Scientist: How does a nanobody grip a helical surface where leucines and phenylalanines lie among charged side chains? The target is an OmpH family outer membrane protein from Gammaproteobacteria.

Target sequence: MKTKIALFLGLLLTANVSFAELKIGFVNIPAVLEKAPQAEKAKKRLEQEFSPRDKQLVAQQKEIQSKEERMTRDGAVMGDAERSNLEKDILNKKRDAKRSQQEFSEDFNARRNEELGKLQRRIVEAIRAIAKDQHFDLLLTDGVIYASEQIDVTAQVQQKLLTMPE

Starting nanobody: QVKLQQSGGGLVQPGGSLRLSCAASESIFLPDAMGWYRQAPGNQRELVATIRSGAMINYADSVKGRFTISRDNAKNTVYLQMNNLEPGDTAVYYCNLEGGALATPGGTYWGQGTQVTVSS

Predicted starting complex, target first:
Amino acid sequence: MKTKIALFLGLLLTANVSFAELKIGFVNIPAVLEKAPQAEKAKKRLEQEFSPRDKQLVAQQKEIQSKEERMTRDGAVMGDAERSNLEKDILNKKRDAKRSQQEFSEDFNARRNEELGKLQRRIVEAIRAIAKDQHFDLLLTDGVIYASEQIDVTAQVQQKLLTMPE
Amino acid sequence: QVKLQQSGGGLVQPGGSLRLSCAASESIFLPDAMGWYRQAPGNQRELVATIRSGAMINYADSVKGRFTISRDNAKNTVYLQMNNLEPGDTAVYYCNLEGGALATPGGTYWGQGTQVTVSS
């Protein structure tokens, strides 16, 4: 009876040795964003979408400049009606150009925010895939002063993004 | 993170010319604003020139007709051509990017600064 109790207590003590540790990792989101192919593709889409409108705005400014140069060159020898008409035309063209520039800026900002939202969702998908595949309990990104290379999965998230659609 | 690398600057006599360059580490998208600011000793940093898409160029009154800002999107670079330099143009010149890279909308980035000295 005493020998069976001692063996049973010894066995209970050895049974308490094993614990699963939390697996915590780190992701440098700025580094992921800098290298993400989806970010580069989004930048290219925005450039292609807005480049024709940018050229039109440049053409508007060149037209205004040409009319201002004419006013400077010929204004003193123009008849009063011609000079007045040119001044009015310049003013109207400046108002139109300002309106067009404002509309361009508003449209570009809206589209940029849309593309950022898509990019952020894609990055979260990549991070969650890495966490699932490698059984991370927690992945930290912001407010981290130090992480060892062993827990830094930034490069793995970057590689995962290379395999994902845009 | 956008990095802005400046070059150019130096010492020049009054009436001389200098060209400043600022290269961004990423594409400088339309309509991101790039520009130049300057700060003389004992003064606040002041705007010199900005450039946006659609040829939206703005100059401080003190430099109009003497300075020209330009942009090369293929090289991700903005330039400041400074002609007819005056002693009052002596300052540290800073490149600036507003609106940032796609990943940090509304961000503000600064170059390291370059000294321009116009001998009096």

Colleague: It has to cover the greasy patches without stranding charges. Every structure and outcome here comes from prediction, and none from an assay. Numbering is sequential along each chain, with no antibody scheme.

Scientist: The first step combines G54L in the binder's CDR2 with L102F and A103I in CDR3. What happens?

Colleague: Predicted binding is weaker. Originally, Gly54's backbone hydrogen-bonds to target Asp54, Leu102 rests against target Ala39, Lys43, Arg112 and Leu116, and Ala103 meets target Leu33. With all three enlarged, no reliable pose emerges, perhaps through crowding.

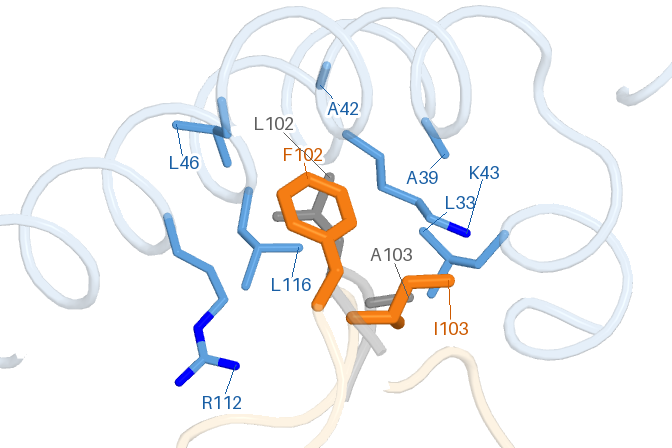
L102F and A103I near target Leu33, Lys43 and Leu116, with old side chains gray, new ones orange and target residues blue. Dashes in these pictures mark polar contacts in a single prediction; the text goes by what most predictions agree on, which may be fewer bonds.

Scientist: What about D32Y, in CDR1?

Colleague: It is predicted to be harmful. Asp32 forms a salt bridge with target Arg112, which neutral tyrosine cannot replace, and the binding mode becomes uncertain.

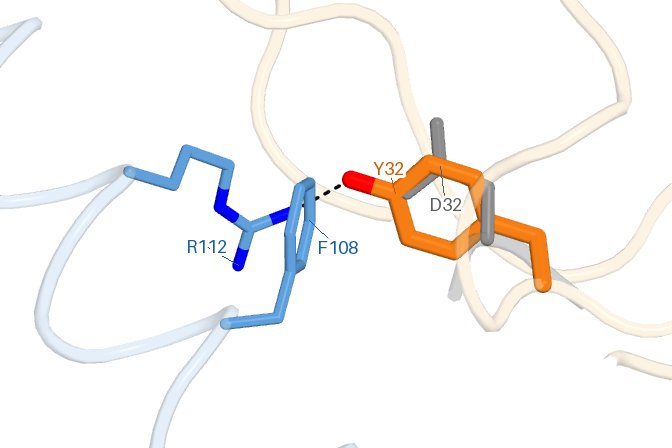
D32Y with target Phe108 and Arg112.

Scientist: And G54A alone?

Colleague: It comes out behind in the prediction, with no dependable pose. The backbone bond to target Asp54 may need glycine's tight approach or unusual backbone angles.

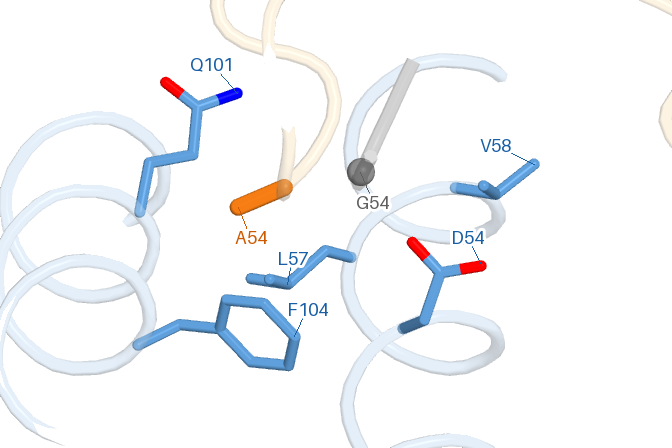
G54A with target Asp54, Leu57 and Val58.

Scientist: How do D32L and L102R fare?

Colleague: Predicted binding is weaker, and the placement is unclear. The pair removes the bridge to target Arg112 and puts a positive charge near that residue and target Lys43. Either could hurt.

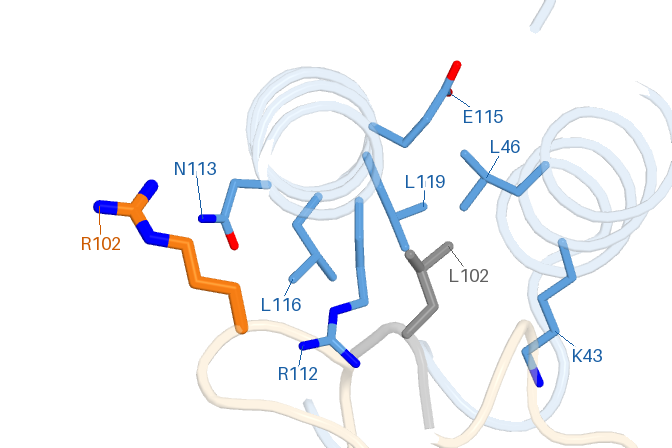
L102R, overlaid on the earlier pose, with target Lys43, Arg112 and Leu116.

Scientist: Suppose we pair E26Y in CDR1 with G54Y?

Colleague: That is predicted to be harmful. Glu26's salt bridge to target Lys43 is forfeited, the glycine is replaced again, and no convincing complex forms.

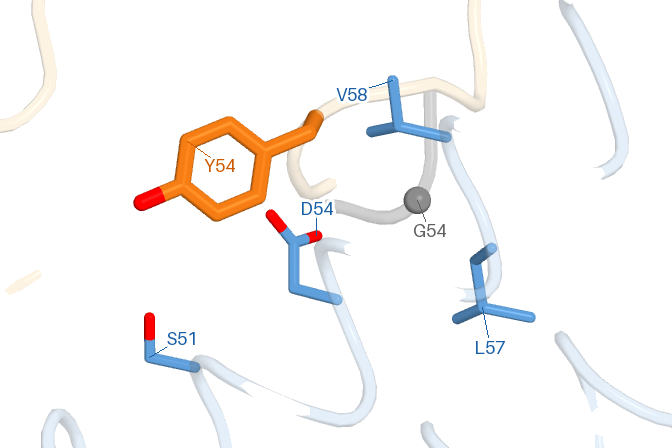
G54Y, overlaid on the earlier pose, with target Ser51, Asp54 and Leu57.

Scientist: And E26W with L30I, both in CDR1?

Colleague: They come out behind in the prediction, without a trustworthy pose. Tryptophan cannot make the salt bridge, and isoleucine reshapes a side chain lying against target Asp54 and Phe104. Their effects can't be separated.

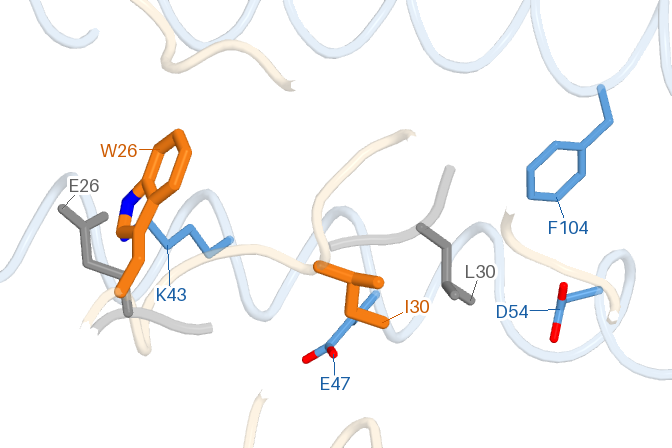
L30I and E26W, overlaid on the earlier pose, with target Lys43, Glu47 and Asp54.

Scientist: What does L102V do?

Colleague: It is predicted to be harmless, with about the same result. Valine keeps target Lys43 and trades leucine's other partners for Ala42, while the binder's Gly100 backbone gains a hydrogen bond to target Arg112, possibly compensating. The starting design remains the current lead.

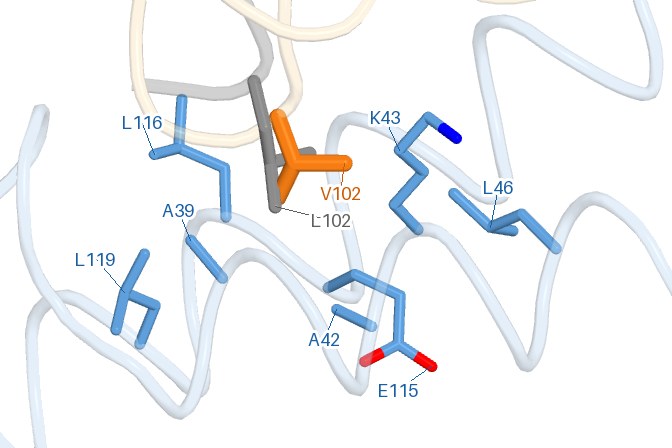
L102V with target Ala42, Lys43 and Leu116.

Scientist: How about S53R and A55P in CDR2, plus P105G in CDR3?

Colleague: Predicted binding is weaker, with no settled pose. Ser53 originally sits against target Phe104, while Ala55 grazes target Val58 and Gln61, and Pro105 grazes target Arg112. Arginine's bulk or altered loop flexibility could be responsible.

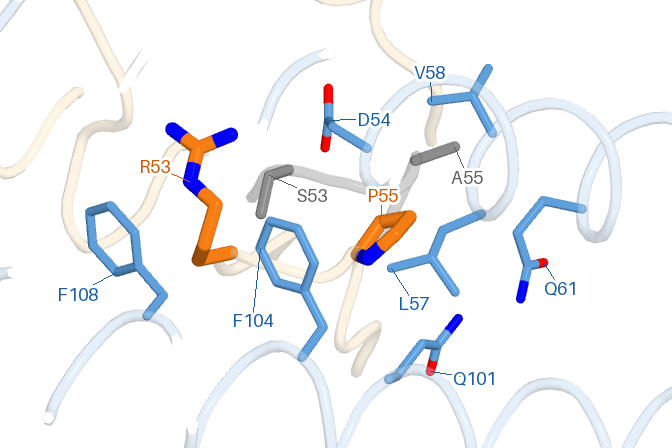
S53R and A55P with target Val58, Gln61 and Phe104.

Scientist: What follows from P31M, in CDR1?

Colleague: Predicted binding is stronger, and this becomes the current lead. Proline lies against target Phe104 and Phe108, whereas methionine only brushes target Arg112. The pose shifts: binder Phe29 leaves target Lys43 for Phe50, Ser51 and Asp54, and CDR3 lets go of target Ala39 and Leu33. Methionine's own contacts don't explain the gain; removing proline's constraint may let the loop resettle.

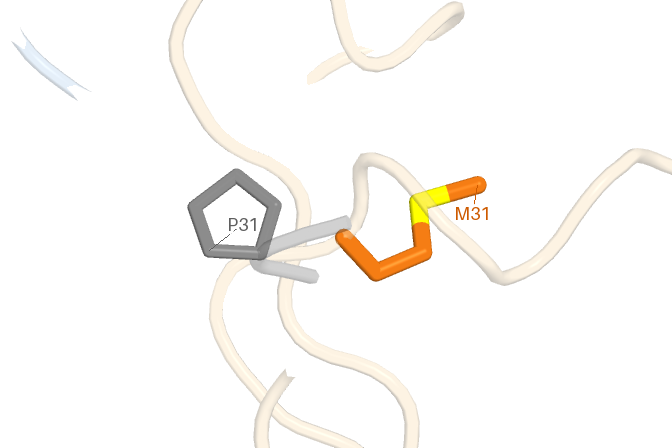
P31M, with the old binder overlaid on the new pose and no target residue near enough to draw.

Scientist: On that background, what about S53G and M56L in CDR2?

Colleague: The pair is predicted to be helpful and joins the current lead. Glycine gives up serine's contact with target Phe104 and skims target Asp54. Leucine keeps methionine's partner, target Gln101, and adds Phe104, a natural match for its hydrocarbon side chain.

The pose moves again. Binder Phe29 swaps target Phe50 and Ser51 for Lys43 and Leu46, binder Leu30 takes over Phe50, and binder Ser27 loses a hydrogen bond to target Glu47. Neither mutation can claim the credit alone.

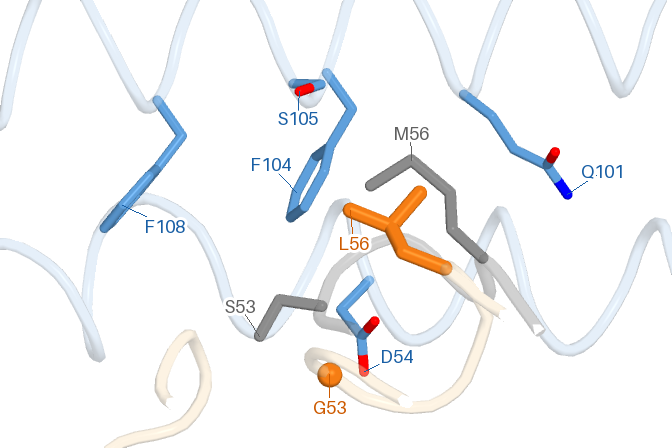
M56L and S53G with target Asp54, Gln101 and Phe104.

Scientist: And A101G, in CDR3?

Colleague: It comes out behind in the prediction. Alanine only grazes target Leu116, and glycine grazes that and Leu33. Binder Ala103 gains target Lys43, but binder Leu30 loses target Phe50. The methyl group may matter more for loop shape than for contact.

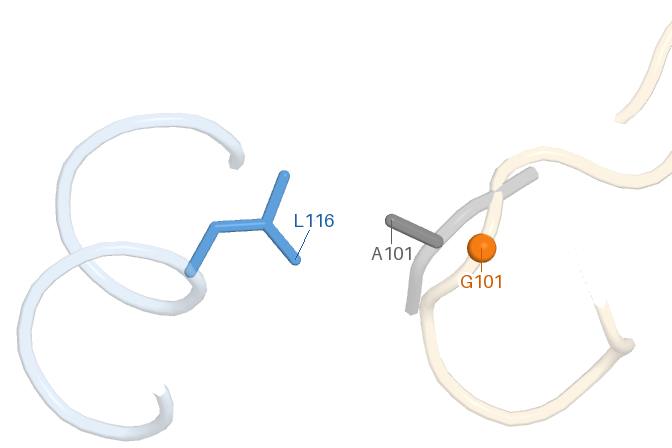
A101G with target Leu116.

Scientist: What if we make L56V?

Colleague: Predicted binding is weaker. Valine retains target Phe104 but loses Gln101, which hydrogen-bonds to the binder's Ala55 backbone instead. Binder Leu30 also slips off target Phe50 and Asp54. Leucine's reach appears to help seat both loops.

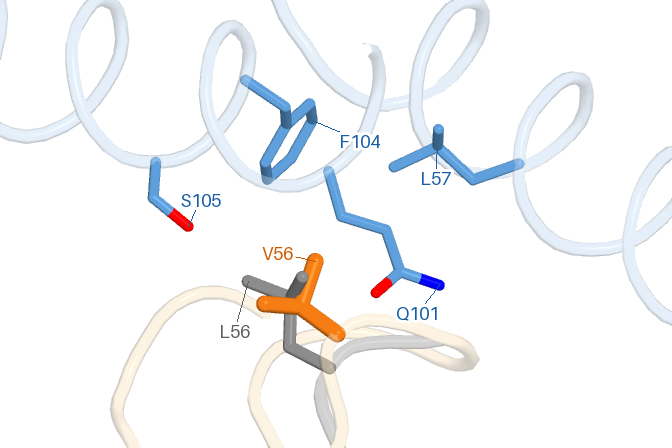
L56V with target Gln101 and Phe104.

Scientist: How do L30I and L56I compare?

Colleague: Together they are predicted to be harmful. Leu30 covers target Glu47, Phe50 and Asp54, with a backbone hydrogen bond to Glu47; isoleucine merely brushes the two acids. Ile56, like valine, keeps only target Phe104, and the Ala55 backbone bond reappears. Branching next to the backbone may fit these spots poorly.

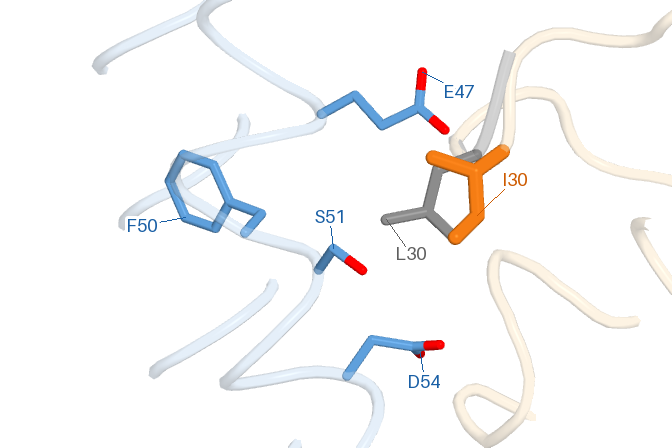
L30I with target Glu47, Phe50 and Asp54.

Scientist: What about F29W, L30I and L56E?

Colleague: Predicted binding is far weaker. Trp29 keeps target Lys43, Leu46 and Phe108 but loses Glu47, the only partner Ile30 retains. Glu56 leaves target Gln101 and Phe104 to hydrogen-bond with target Ser105. Binder Met31 gains target Phe50, and binder Ala55 and Asn58 hydrogen-bond to target Gln101 and Lys98, respectively. These additions apparently cannot replace the lost packing.

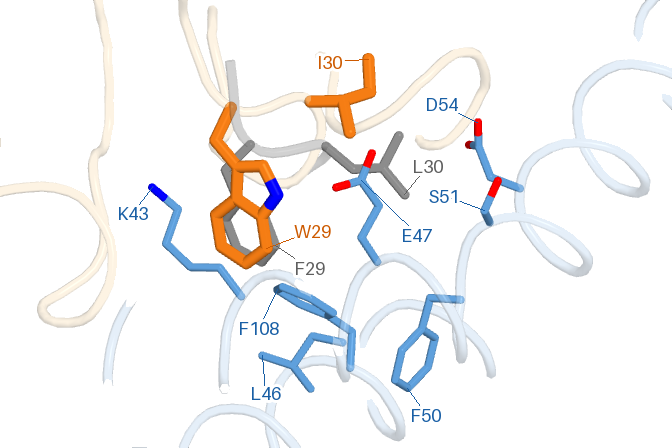
F29W and L30I with target Lys43, Glu47 and Phe50.

Scientist: And G100D, L102G and A103V, all in CDR3?

Colleague: They come out ahead in the prediction and enter the current lead. Positions 100 and 103 previously lack lasting contacts, while Leu102 touches target Leu116. Now Asp100 and Gly102 only skim target Arg112, but Val103 nestles among target Ala39, Ala42, Glu115, Leu116 and Leu119. Binder Thr104 also reaches target Leu33. Valine suits that mostly nonpolar patch, and glycine may make room, though no mutation here is isolated.

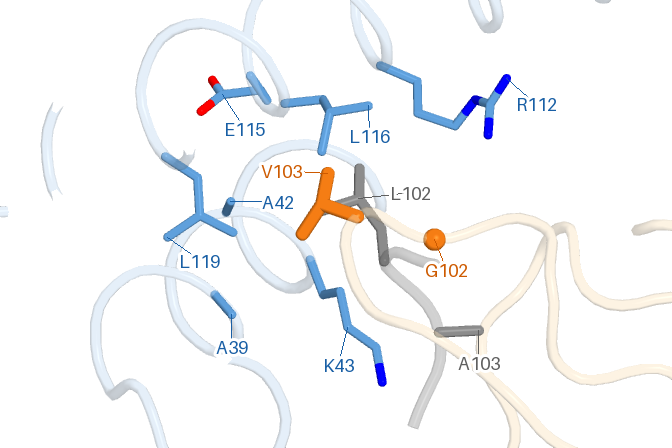
A103V and L102G, with the old binder overlaid on the new pose, near target Ala39, Leu116 and Leu119.

Scientist: What do L56I and A101G do there?

Colleague: They are predicted to be harmful. Ile56 keeps target Phe104 but drops Gln101, and Gly101 loses alanine's light touch on target Phe108 and Arg112. Binder Asp100 gains a salt bridge to target Arg112, yet Val103 loses target Ala39 and Leu119, and Thr104 trades target Leu33 for Lys43. The bridge seems insufficient compensation.

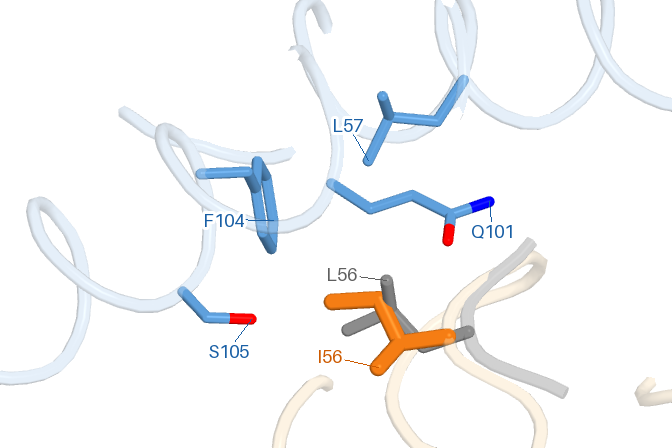
L56I with target Gln101 and Phe104.

Scientist: How about L30K, G53H and V103K?

Colleague: They come out far behind in the prediction, with no credible pose. Lysines replace the hydrophobic side chains at target Phe50 and the Leu116 patch, while histidine adds bulk near target Asp54. Burying charge is a plausible cost.

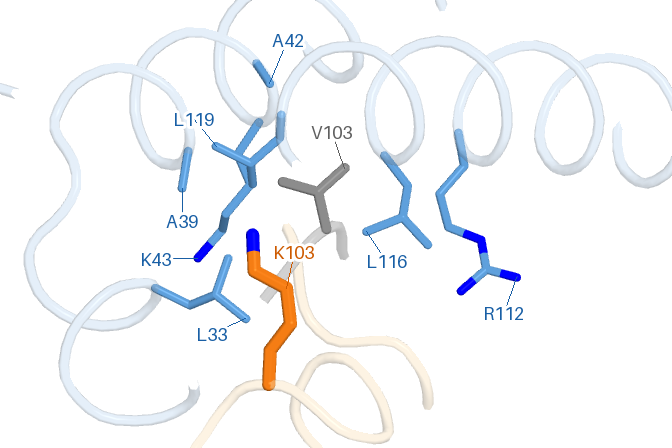
V103K, overlaid on the earlier pose, with target Ala39, Leu116 and Leu119.

Scientist: Which design is best overall?

Colleague: The one carrying P31M, S53G, M56L, G100D, L102G and A103V. Its predicted binding is far stronger than the start's, and its modelled interface is confident.

Final sequence: QVKLQQSGGGLVQPGGSLRLSCAASESIFLMDAMGWYRQAPGNQRELVATIRGGALINYADSVKGRFTISRDNAKNTVYLQMNNLEPGDTAVYYCNLEGDAGVTPGGTYWGQGTQVTVSS

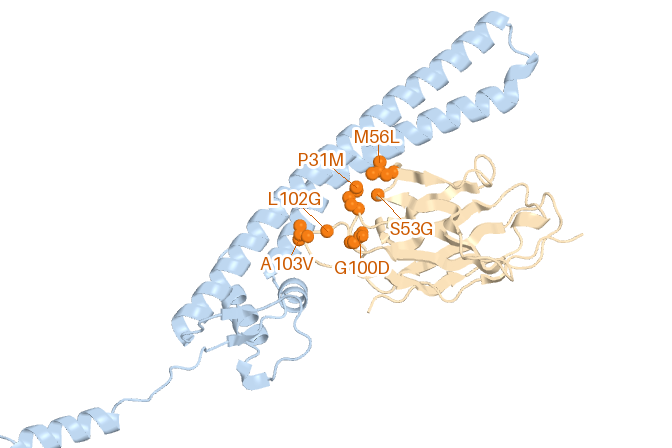
The final complex, with the target pale blue, the binder pale orange and changed side chains as orange spheres.

Scientist: So what does this target want from a binder?

Colleague: The predictions favor well-fitted nonpolar side chains across all three loops. In CDR1, Phe29 meets target Lys43 and Phe108, Leu30 covers target Glu47, Phe50 and Asp54, and Met31 ends up against target Phe104 and Phe108. CDR2 needs Gly54 for its backbone bond to target Asp54, with small Ala55 on target Leu57 and Val58, and Leu56 spanning target Gln101 and Phe104. In CDR3, compact Val103 fills the patch around target Leu116, while Thr104 and Pro105 cover target Leu33.

The predictions disfavor side chains at binder position 54, glycine at 101, valine at 56 and, in the starting pose, tyrosine at 32. On evidence from combined mutations only, they also disfavor isoleucine at 30 or 56 and charges at 30, 56 or 103.